The target was a bacterial protein containing an ABM domain, and the sequence used may be just one domain of it. The site was mostly helical, running along a stretch rich in lysine and alanine, with a further helical patch, a strand and some loop residues at its margins.

The target sequence: MVTHLHVGFKIKNYEQWKQGYDASAKLRKASGEISFQVFRNVDDPNTVTVLSAQKSAEKVQAFLDSPDLKARMKAAGIIEMGRMLIMEQMDSGTH

The binder was an antibody Fv, starting from these heavy and light chains: VH: QVQLQESGPGLVKPSETLSLTCSISGVSIDGRFWSWIRQSPGKGLEWIGYIYDDESTNYNPSLKSRLTISVDTSKNQFSLKITSVTAADTAVYYCASERVTASETESYWGQGTPVTVSS VL: EIVLTQSPATLSVSPGGRASLSCRASQSFVLWISWYQQKPGQAPRLVIYGTSSRATDISPRFSGSRSGTDFNLTISRMQSGDFAVYFCQQPGSNSETFGQGTKLEIK

Co-folded model of the target and the binder:
């Protein structure tokens, strides 16, 4: 069952954060990430939201709790990471 | 131990398809990223793309329209095809394995195989 | 586009000496790079990943560091097997970038 995740970040600098995010792409893929979307808050561009689709929420939580990830996040300039929300997709579409 | 060996024609004519195979021993395909990289005097090292064990791929955008990377688990092999080759595709081609965990990155490369694109 | 510029192009060091190789990133947001060693006729071999983490079976004589946009690979007590070409590499989600290389040769 595909699980959707929402995580918010307060960051020092977007390009710094994005380089770290991109550098983790293989680790996220190996941990079950199917796809991702990155959003910047228009009114506060140093607030970032990531929505992702995952094979399993359980593996994602273990990945997020790892000590190596925490060091990567600090180096990427993450000031604060919000609570991860585990979500079920109820609808999607285009117009 | 982990061993990777590239194989395929060393000479390919312009406009034809370059086709290479990487034979894998000492490890299974599962849990690893399987990459192709090439090296030439003019461009140095250039990443081509990878395939993961679920057959998902990621390709260098500059080459994407001409690339196919695939895996054959029954033969423990993965392959590269580049269509419509030109002299710019002349290089030594490497296959590589990468295992990525939260605590480490492990990388192994084949010895490389030279490919020349010439009439 | 991120460009990695390595300097010097060639570095001559006596056996037992210390080498310091530089890789400069074109953008200040680049924080994570890898270093590869390539001996003549051989494939590149990963030496450092994550800017400062040594790969498996790599001697502690190799260390990596960053200061601003400058990344350094330092090799102490140079041995015969350390004379090679070294490449830095920046990981990315849709394209990985390599520097042009530094040749480390015996003085």
């Amino acid at each position: 069952m595909v699980t959707h995740l929402h995580v918010g970040f307060k960051i020092k600098n977007y390009e710094q954060w994005k380089q770290g995010y991109d550098a983790s792409a293989k680790l996220r893929k190996a941990s079950g990430e199917i796809s991702f979307q990155v959003f910047r808050n228009v009114d506060d561009p140093n607030t970032v939201t990531v929505l992702s689709a995952q094979k399993s929420a359980e593996k994602v939580q273990a990945f997020l709790d790892s000590p190596d990830l925490k060091a990567r996040m600090k180096a990427a300039g993450i000031i604060e990471m919000g609570r991860m929300l585990i979500m079920e997709q109820m609808d999607s579409g285009t117009h | 131990q982990v061993q990777l060996q590239e194989s395929g024609p060393g000479l390919v004519k312009p406009s034809e398809t370059l086709s290479l195979t990487c034979s894998i021993s000492g490890v299974s395909i599962d849990g690893r990223f399987w990459s192709w990289i090439r090296q030439s005097p003019g461009k140095g090292l250039e990443w081509i793309g990878y395939i993961y064990d679920d057959e998902s791929t990621n390709y260098n955008p500059s080459l994407k329209s001409r690339l196919t990377i695939s895996v054959d688990t029954s033969k423990n092999q993965f392959s590269l095809k580049i269509t419509s080759v030109t002299a710019a595709d002349t290089a030594v081609y490497y296959c590589a394995s990468e295992r990525v965990t939260a605590s480490e990155t492990e990388s192994y490369w084949g010895q490389g195989t030279p490919v020349t694109v010439s009439s | 586009e991120i460009v990695l510029t390595q300097s010097p192009a060639t570095l001559s060091v006596s056996p037992g000496g210390r080498a310091s190789l530089s890789c400069r990133a074109s953008q200040s947001f680049v924080l994570w790079i890898s270093w590869y060693q390539q001996k003549p006729g051989q494939a590149p071999r990963l030496v450092i990943y994550g800017t400062s983490s040594r790969a498996t079976d790599i001697s502690p004589r190799f260390s990596g560091s960053r200061s601003g946009t400058d990344f350094n690979l330092t090799i102490s007590r140079m041995q015969s097997g350390d004379f090679a070409v070294y490449f830095c590499q920046q990981p990315g989600s849709n394209s990985e970038t390599f520097g042009q290389g530094t040749k480390l040769e015996i003085k």

Residues are numbered sequentially along each chain, with no antibody numbering scheme. All structures and binding outcomes here were predicted by computer, and none was measured in an assay.

At the start, the heavy chain faced target Lys26, Leu27, Lys29, Ala30 and Lys55. The light chain covered the target from Glu15 to Lys26 and reached across to Arg72 and Ala75. A script chose the mutations, and each step was compared with the incumbent, the best design up to that point.

Step 1 was heavy Phe33Tyr + Glu98Gln, and computed binding went down sharply. Heavy Phe33 had rested against target Lys26, Lys29 and Ala30, while heavy Glu98 formed a salt bridge with Lys26. The variant could not be placed reliably on the target. The added hydroxyl may have crowded the ring's position, or the lost charge may have mattered, but the pair could not be separated. The starting design stayed.

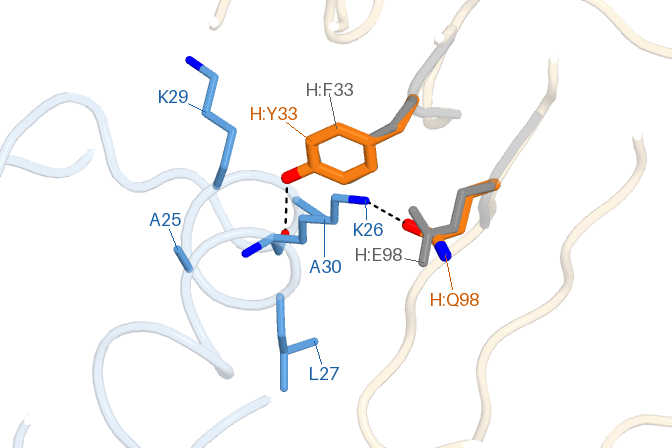
Heavy Phe33Tyr + Glu98Gln near target Lys26, Lys29 and Ala30, with old side chains gray, new ones orange and target residues blue. Throughout, dashed lines are the polar contacts of just the one model drawn; only those that persist from model to model count as bonds in the text.

Step 2, light Gly92Ser + Ser93Arg, was computed to be favorable. Light Ser93 had hydrogen-bonded to target Asp22. Arginine bonded to Asp22 backbone to backbone and also lay against target Ala25 and Phe36, while light Ser92 only grazed Asp22 and Ala23. The long side chain's reach onto nonpolar surface was a plausible reason, though neither mutation was tried alone. Both entered the incumbent.

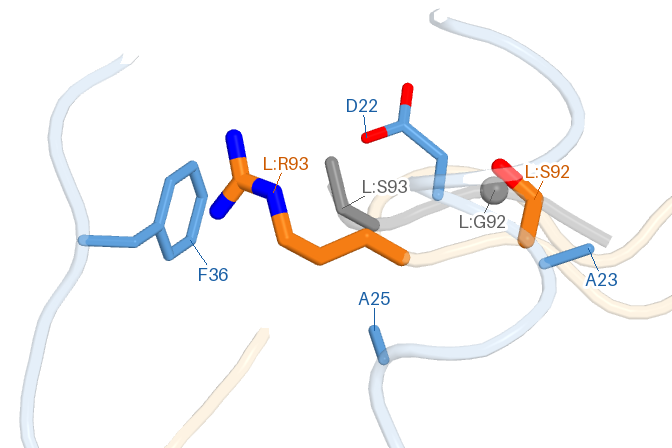
Light Gly92Ser + Ser93Arg beside target Asp22, Ala23, Ala25 and Phe36.

With light Ser92Arg + Glu96Arg in step 3, the design was far less likely to bind, by the model. Light Ser92 had sat at the edge of contact with target Asp22 and Ala23, and light Glu96 had formed a salt bridge with target Lys26. No dependable complex emerged. Reversing that charge would set arginine against lysine, and the other arginine may have lacked room. Both were dropped.

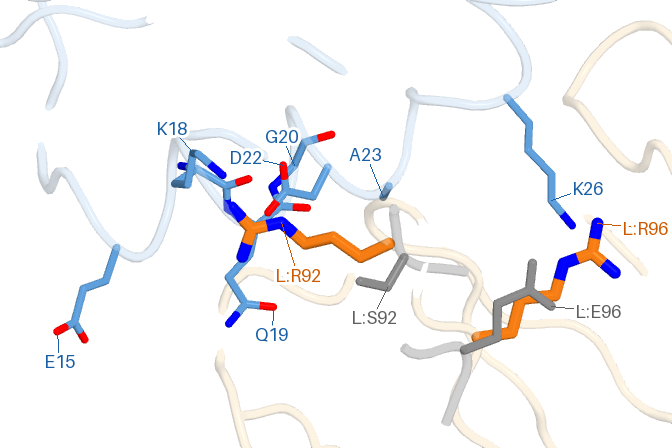
Light Ser92Arg + Glu96Arg laid onto the earlier pose, near target Asp22, Ala23 and Lys26.

Step 4 tried heavy Asp54Tyr + light Trp32Ile, and the predicted effect was strongly negative. Heavy Asp54 had paired with target Lys29, and light Trp32 had lain against target Arg72. Tyrosine carries no charge, and isoleucine lacks the broad aromatic face that suits an arginine. Either loss could explain why the variant found no convincing position, and it was set aside.

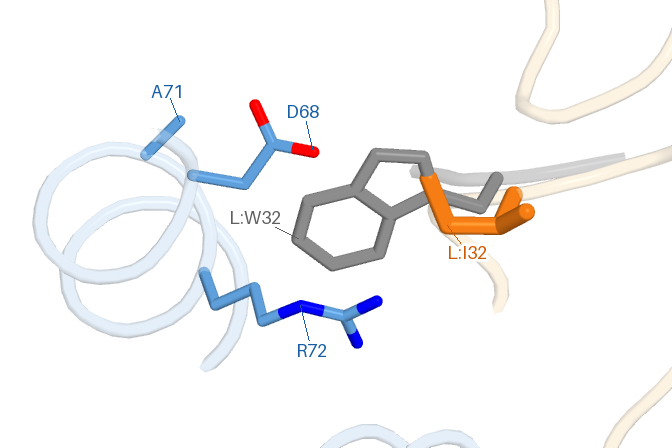
Light Trp32Ile laid onto the earlier pose, with target Asp68, Ala71 and Arg72.

In step 5, heavy Ser56Asn alone sent computed binding steeply down. The serine had hydrogen-bonded to target Lys29, and with asparagine the docking became uncertain. Asparagine can also accept a hydrogen bond, so polarity was evidently not enough. The position probably required serine's small size or short reach, and serine was kept.

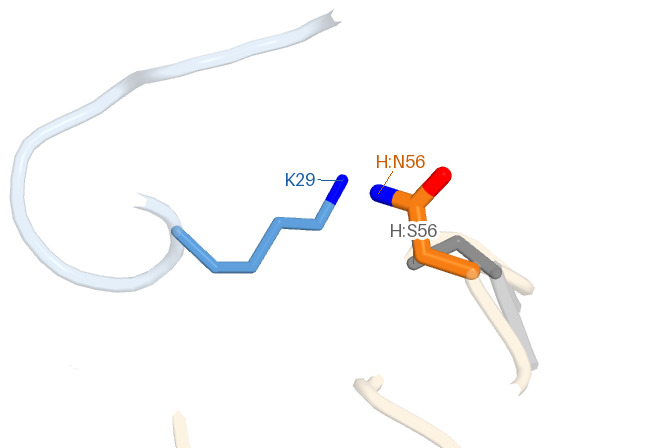
Heavy Ser56Asn laid onto the earlier pose, next to target Lys29.

Heavy Ser56Arg + light Leu31Ile, step 6, was computed to be highly unfavorable. It replaced the same hydrogen-bonding serine with a long, positive side chain beside target Lys29, and reshaped the leucine that touched target Ala75. No trustworthy arrangement was found. The result fitted a need for a small residue at heavy 56, although isoleucine may have contributed. The incumbent stood.

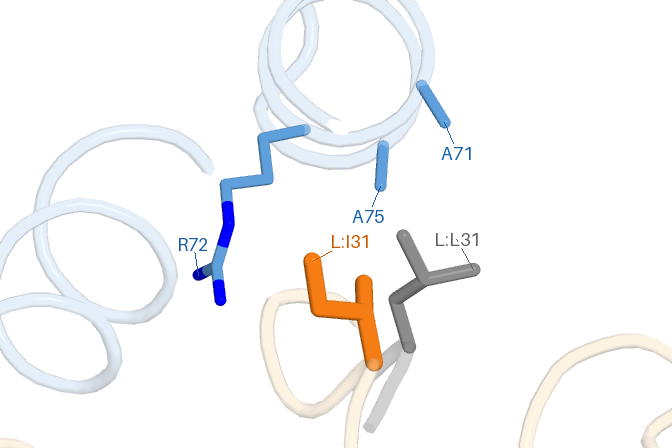
Light Leu31Ile laid onto the earlier pose, near target Ala71, Arg72 and Ala75.

For step 7, heavy Thr101Gln + light Pro91Phe, the predicted effect was negative. Heavy Thr101 had brushed target Leu27, whereas glutamine held no lasting contact. Light Pro91 had sat against target Ala23, which phenylalanine only skimmed. Light Trp32 also lost target Arg72, and light Arg93 lost Ala25 and Phe36. The bulky ring may have shifted the neighboring loops, though its effect was not isolated. Neither mutation was retained.

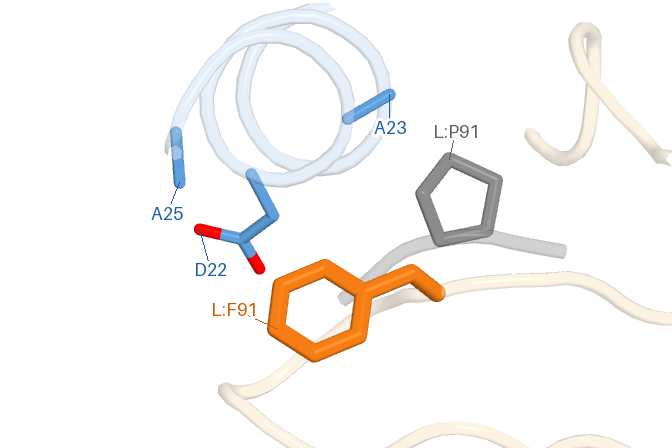
Light Pro91Phe near target Asp22, Ala23 and Ala25, with the old binder laid onto the new pose.

Step 8 combined heavy Asp54Trp + Thr101Met and left the design much less likely to bind, by the model. The salt bridge from heavy Asp54 to target Lys29 was given up, along with threonine's marginal touch on target Leu27, and the complex was poorly defined. As in step 4, an aromatic had replaced an acid facing lysine, which suggested that the charge mattered. The variant was discarded.

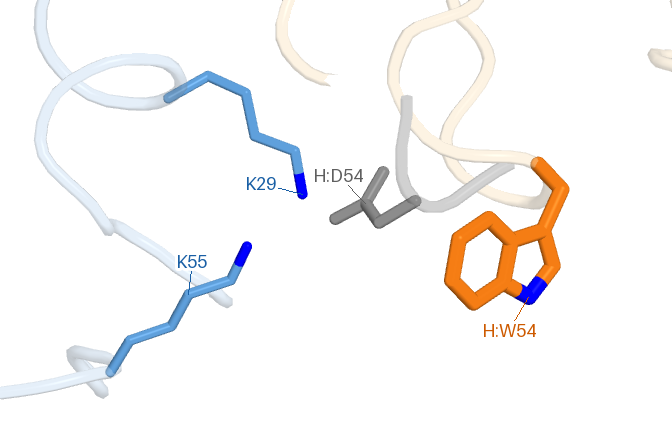
Heavy Asp54Trp laid onto the earlier pose, facing target Lys29 and Lys55.

In step 9, light Arg93Tyr + Ser95Gly, computed binding went up. Tyrosine kept the backbone hydrogen bond to target Asp22 and the contacts with Ala25 and Phe36, and it now leaned on Asp22 as well. Light Asn94 gained a hydrogen bond to Asp22. Neither serine nor glycine at light 95 touched the target consistently. The ring may have covered this patch better, or glycine may have let the loop settle. The pair was carried forward.

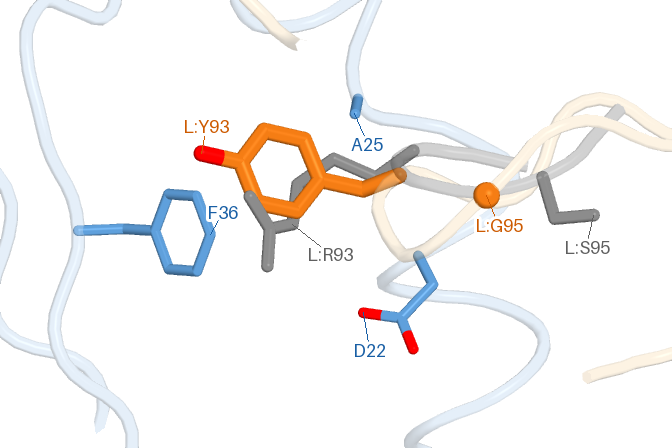
Light Arg93Tyr + Ser95Gly with target Asp22, Ala25 and Phe36.

Step 10, heavy Phe33Thr + light Ser92Tyr, had a large negative predicted effect. Heavy Phe33 had lain along target Lys26 and Lys29, whose hydrocarbon stems offer a ring good packing, and threonine would cover much less of them. Tyrosine added bulk where light Ser92 had just reached target Asp22. The variant had no reliable placement and went no further.

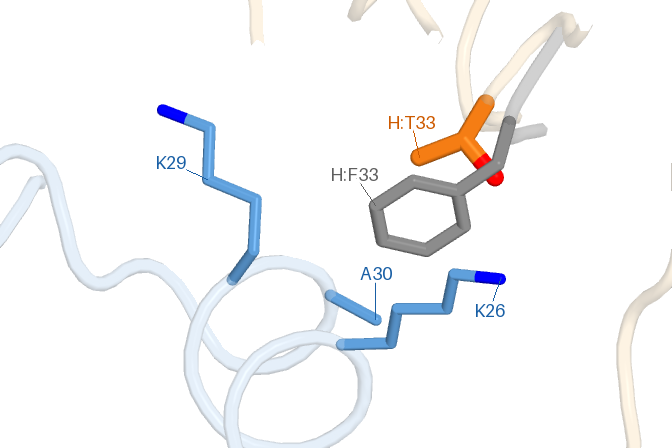
Heavy Phe33Thr laid onto the earlier pose, by target Lys26, Lys29 and Ala30.

Heavy Tyr50Gly + light Ser92Asn followed in step 11, and computed binding fell a long way. Glycine removed the ring that had pressed against target Lys26, while asparagine enlarged the side chain near target Asp22. The model could not settle on a complex. A gap beside the lysine was a plausible cause, though not a separable one, and the incumbent remained.

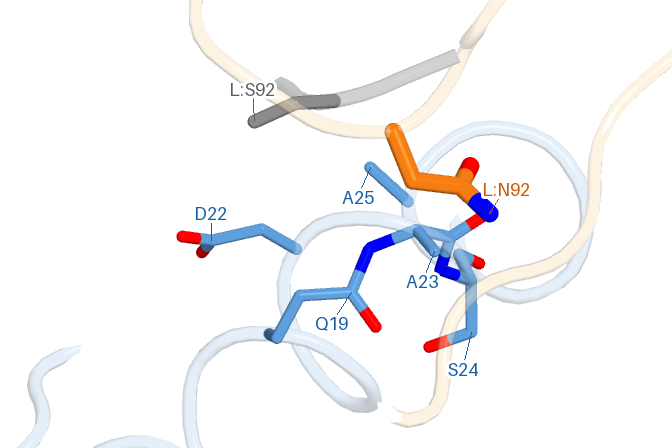
Light Ser92Asn laid onto the earlier pose, near target Gln19, Asp22 and Ala23.

Step 12 made the single mutation light Phe29Tyr, which was computed to be unfavorable. Phenylalanine had contacted target Asn13, Glu15 and Gln16. Tyrosine touched Glu15, Gln16 and Gln19 instead, and light Pro91 lost its packing against target Ala23. The hydroxyl seemed to shift the ring along the helix without finding a hydrogen bond in return. Phenylalanine stayed.

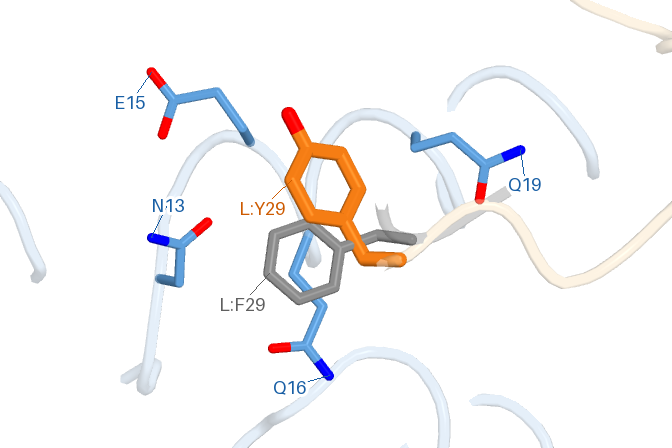
Light Phe29Tyr among target Asn13, Glu15, Gln16 and Gln19.

After heavy Val100Trp + light Tyr93Leu in step 13, the design was far less likely to bind, by the model. Heavy Val100 had fitted against target Lys26 and Leu27, and light Tyr93 had spanned Asp22, Ala25 and Phe36. No credible pose remained. Tryptophan may have been too large for valine's place, or leucine too short to replace tyrosine. Both were rejected.

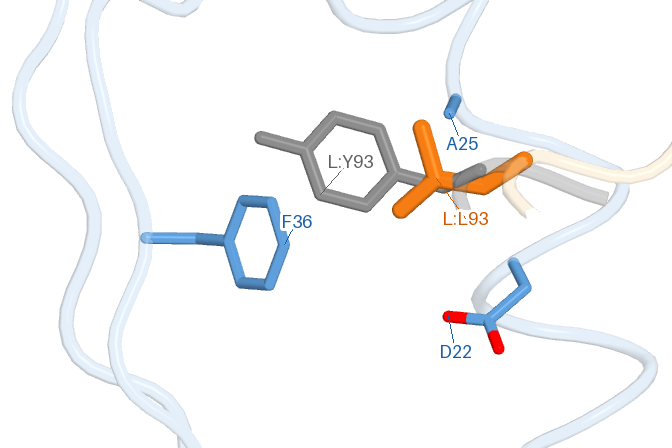
Light Tyr93Leu with target Asp22, Ala25 and Phe36.

Step 14 tested heavy Phe33Trp alone, and the predicted effect was severely negative. Phenylalanine had packed along target Lys26 and Lys29, but the tryptophan variant could not be docked with confidence. An aromatic ring was therefore not sufficient. Together with the earlier tyrosine and threonine variants, this suggested a space closely matched to phenylalanine, which was kept.

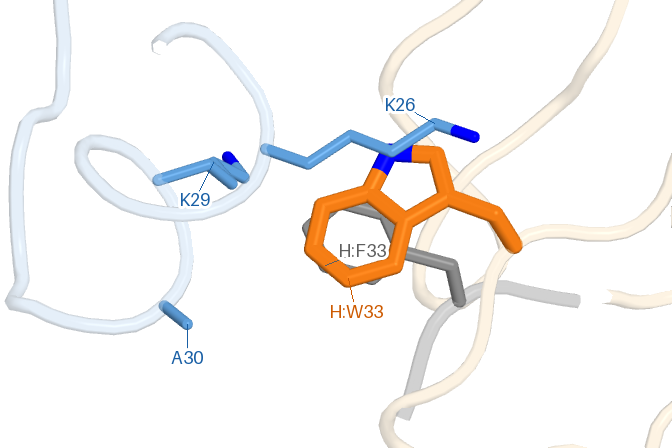
Heavy Phe33Trp beside target Lys26, Lys29 and Ala30.

Light Pro91Ser, step 15, raised computed binding. Proline had sat against target Ala23, while serine made only glancing contact with Ala23 and Lys26. The new contacts appeared elsewhere, as light Phe29 and Val30 formed backbone hydrogen bonds to target Gln19. A small, less constrained residue may have let the light-chain loops seat better, consistent with the disruption that accompanied phenylalanine here. Serine joined the incumbent.

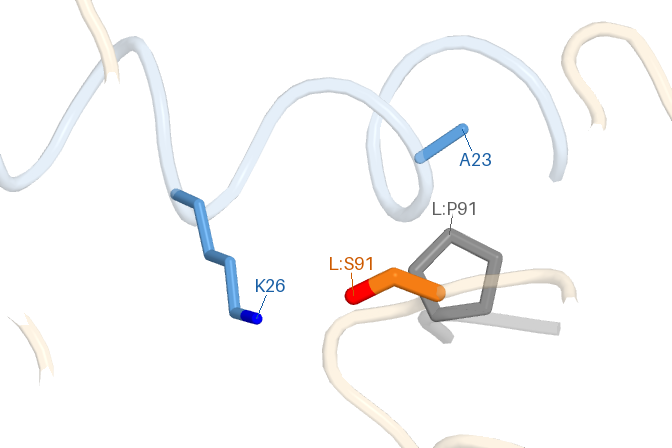
Light Pro91Ser near target Ala23 and Lys26.

Step 16 was light Leu31Asn, and the predicted effect was positive. Leucine had touched target Gly20 and Ala75. Asparagine stayed against Ala75 and hydrogen-bonded to its backbone, which neither leucine nor the isoleucine tried earlier could do with its side chain. Light Phe29 regained target Asn13, although the backbone bonds to Gln19 disappeared. The new polar contact may have outweighed that loss, and asparagine was adopted.

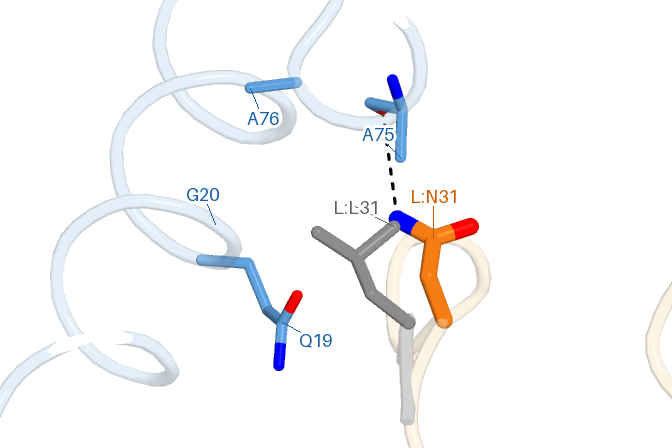
Light Leu31Asn with target Gln19, Gly20, Ala75 and Ala76.

Step 17, heavy Tyr50Leu + light Phe29Lys, was computed to be very unfavorable. Heavy Tyr50 had lain against target Lys26, and light Phe29 across Asn13, Glu15, Gln16 and Gln19. With both rings gone, the placement was unreliable. Lysine might have been expected to suit Glu15, but any such attraction did not make up for the combined change. The incumbent held.

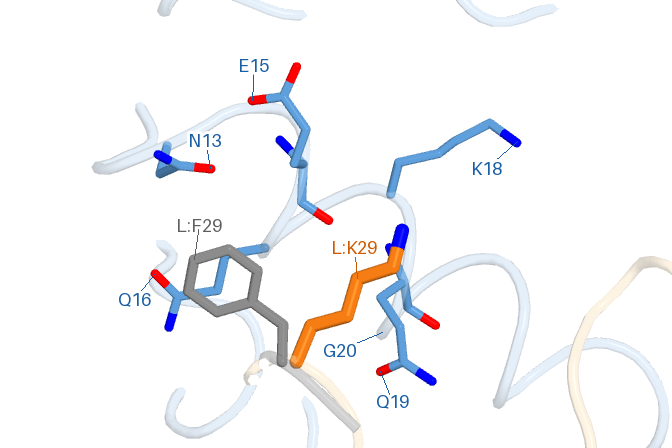
Light Phe29Lys laid onto the earlier pose, near target Asn13, Glu15, Gln16 and Gln19.

The best design overall came from step 16. It carried light Leu31Asn + Pro91Ser + Gly92Ser + Ser93Tyr + Ser95Gly, with the heavy chain unchanged. By the model, it was far more likely to bind than the start, and its interface was predicted with confidence.

Its sequences: VH: QVQLQESGPGLVKPSETLSLTCSISGVSIDGRFWSWIRQSPGKGLEWIGYIYDDESTNYNPSLKSRLTISVDTSKNQFSLKITSVTAADTAVYYCASERVTASETESYWGQGTPVTVSS VL: EIVLTQSPATLSVSPGGRASLSCRASQSFVNWISWYQQKPGQAPRLVIYGTSSRATDISPRFSGSRSGTDFNLTISRMQSGDFAVYFCQQSSYNGETFGQGTKLEIK

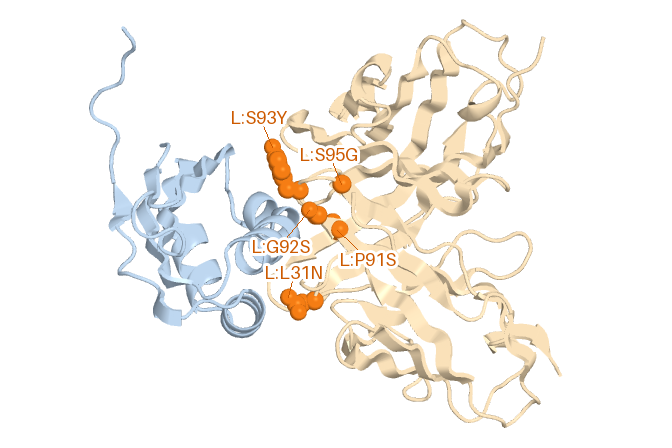
The whole final complex, with the target pale blue, the binder pale orange and side chains that differ from the start as orange spheres.

For this target, the predictions favored surrounding its lysines with acids and closely fitted nonpolar side chains. Target Lys26 paired with heavy Glu98 and light Glu96, and was flanked by heavy Phe33, Tyr50 and Val100. Target Lys29 met heavy Asp54, Tyr52 and Ser56, with Asp54 also reaching Lys55. Heavy Phe33 and Ser56 were sensitive even to conservative single mutations, while support for the acids and the other tested packing residues came from paired mutations.

On the light chain, the predictions favored phenylalanine at 29 along the target helix, asparagine at 31 to bond with the backbone of target Ala75, and small residues at 91 and 92. They also favored tyrosine at 93 over target Ala25 and Phe36, in company with glycine at 95 and with Asn94 bonding to target Asp22. They disfavored designs that removed acids or added positive charge beside the lysines, stripped away contacting rings such as light Trp32, or put extra bulk at heavy 33, 56 and 100 or light 91 and 92.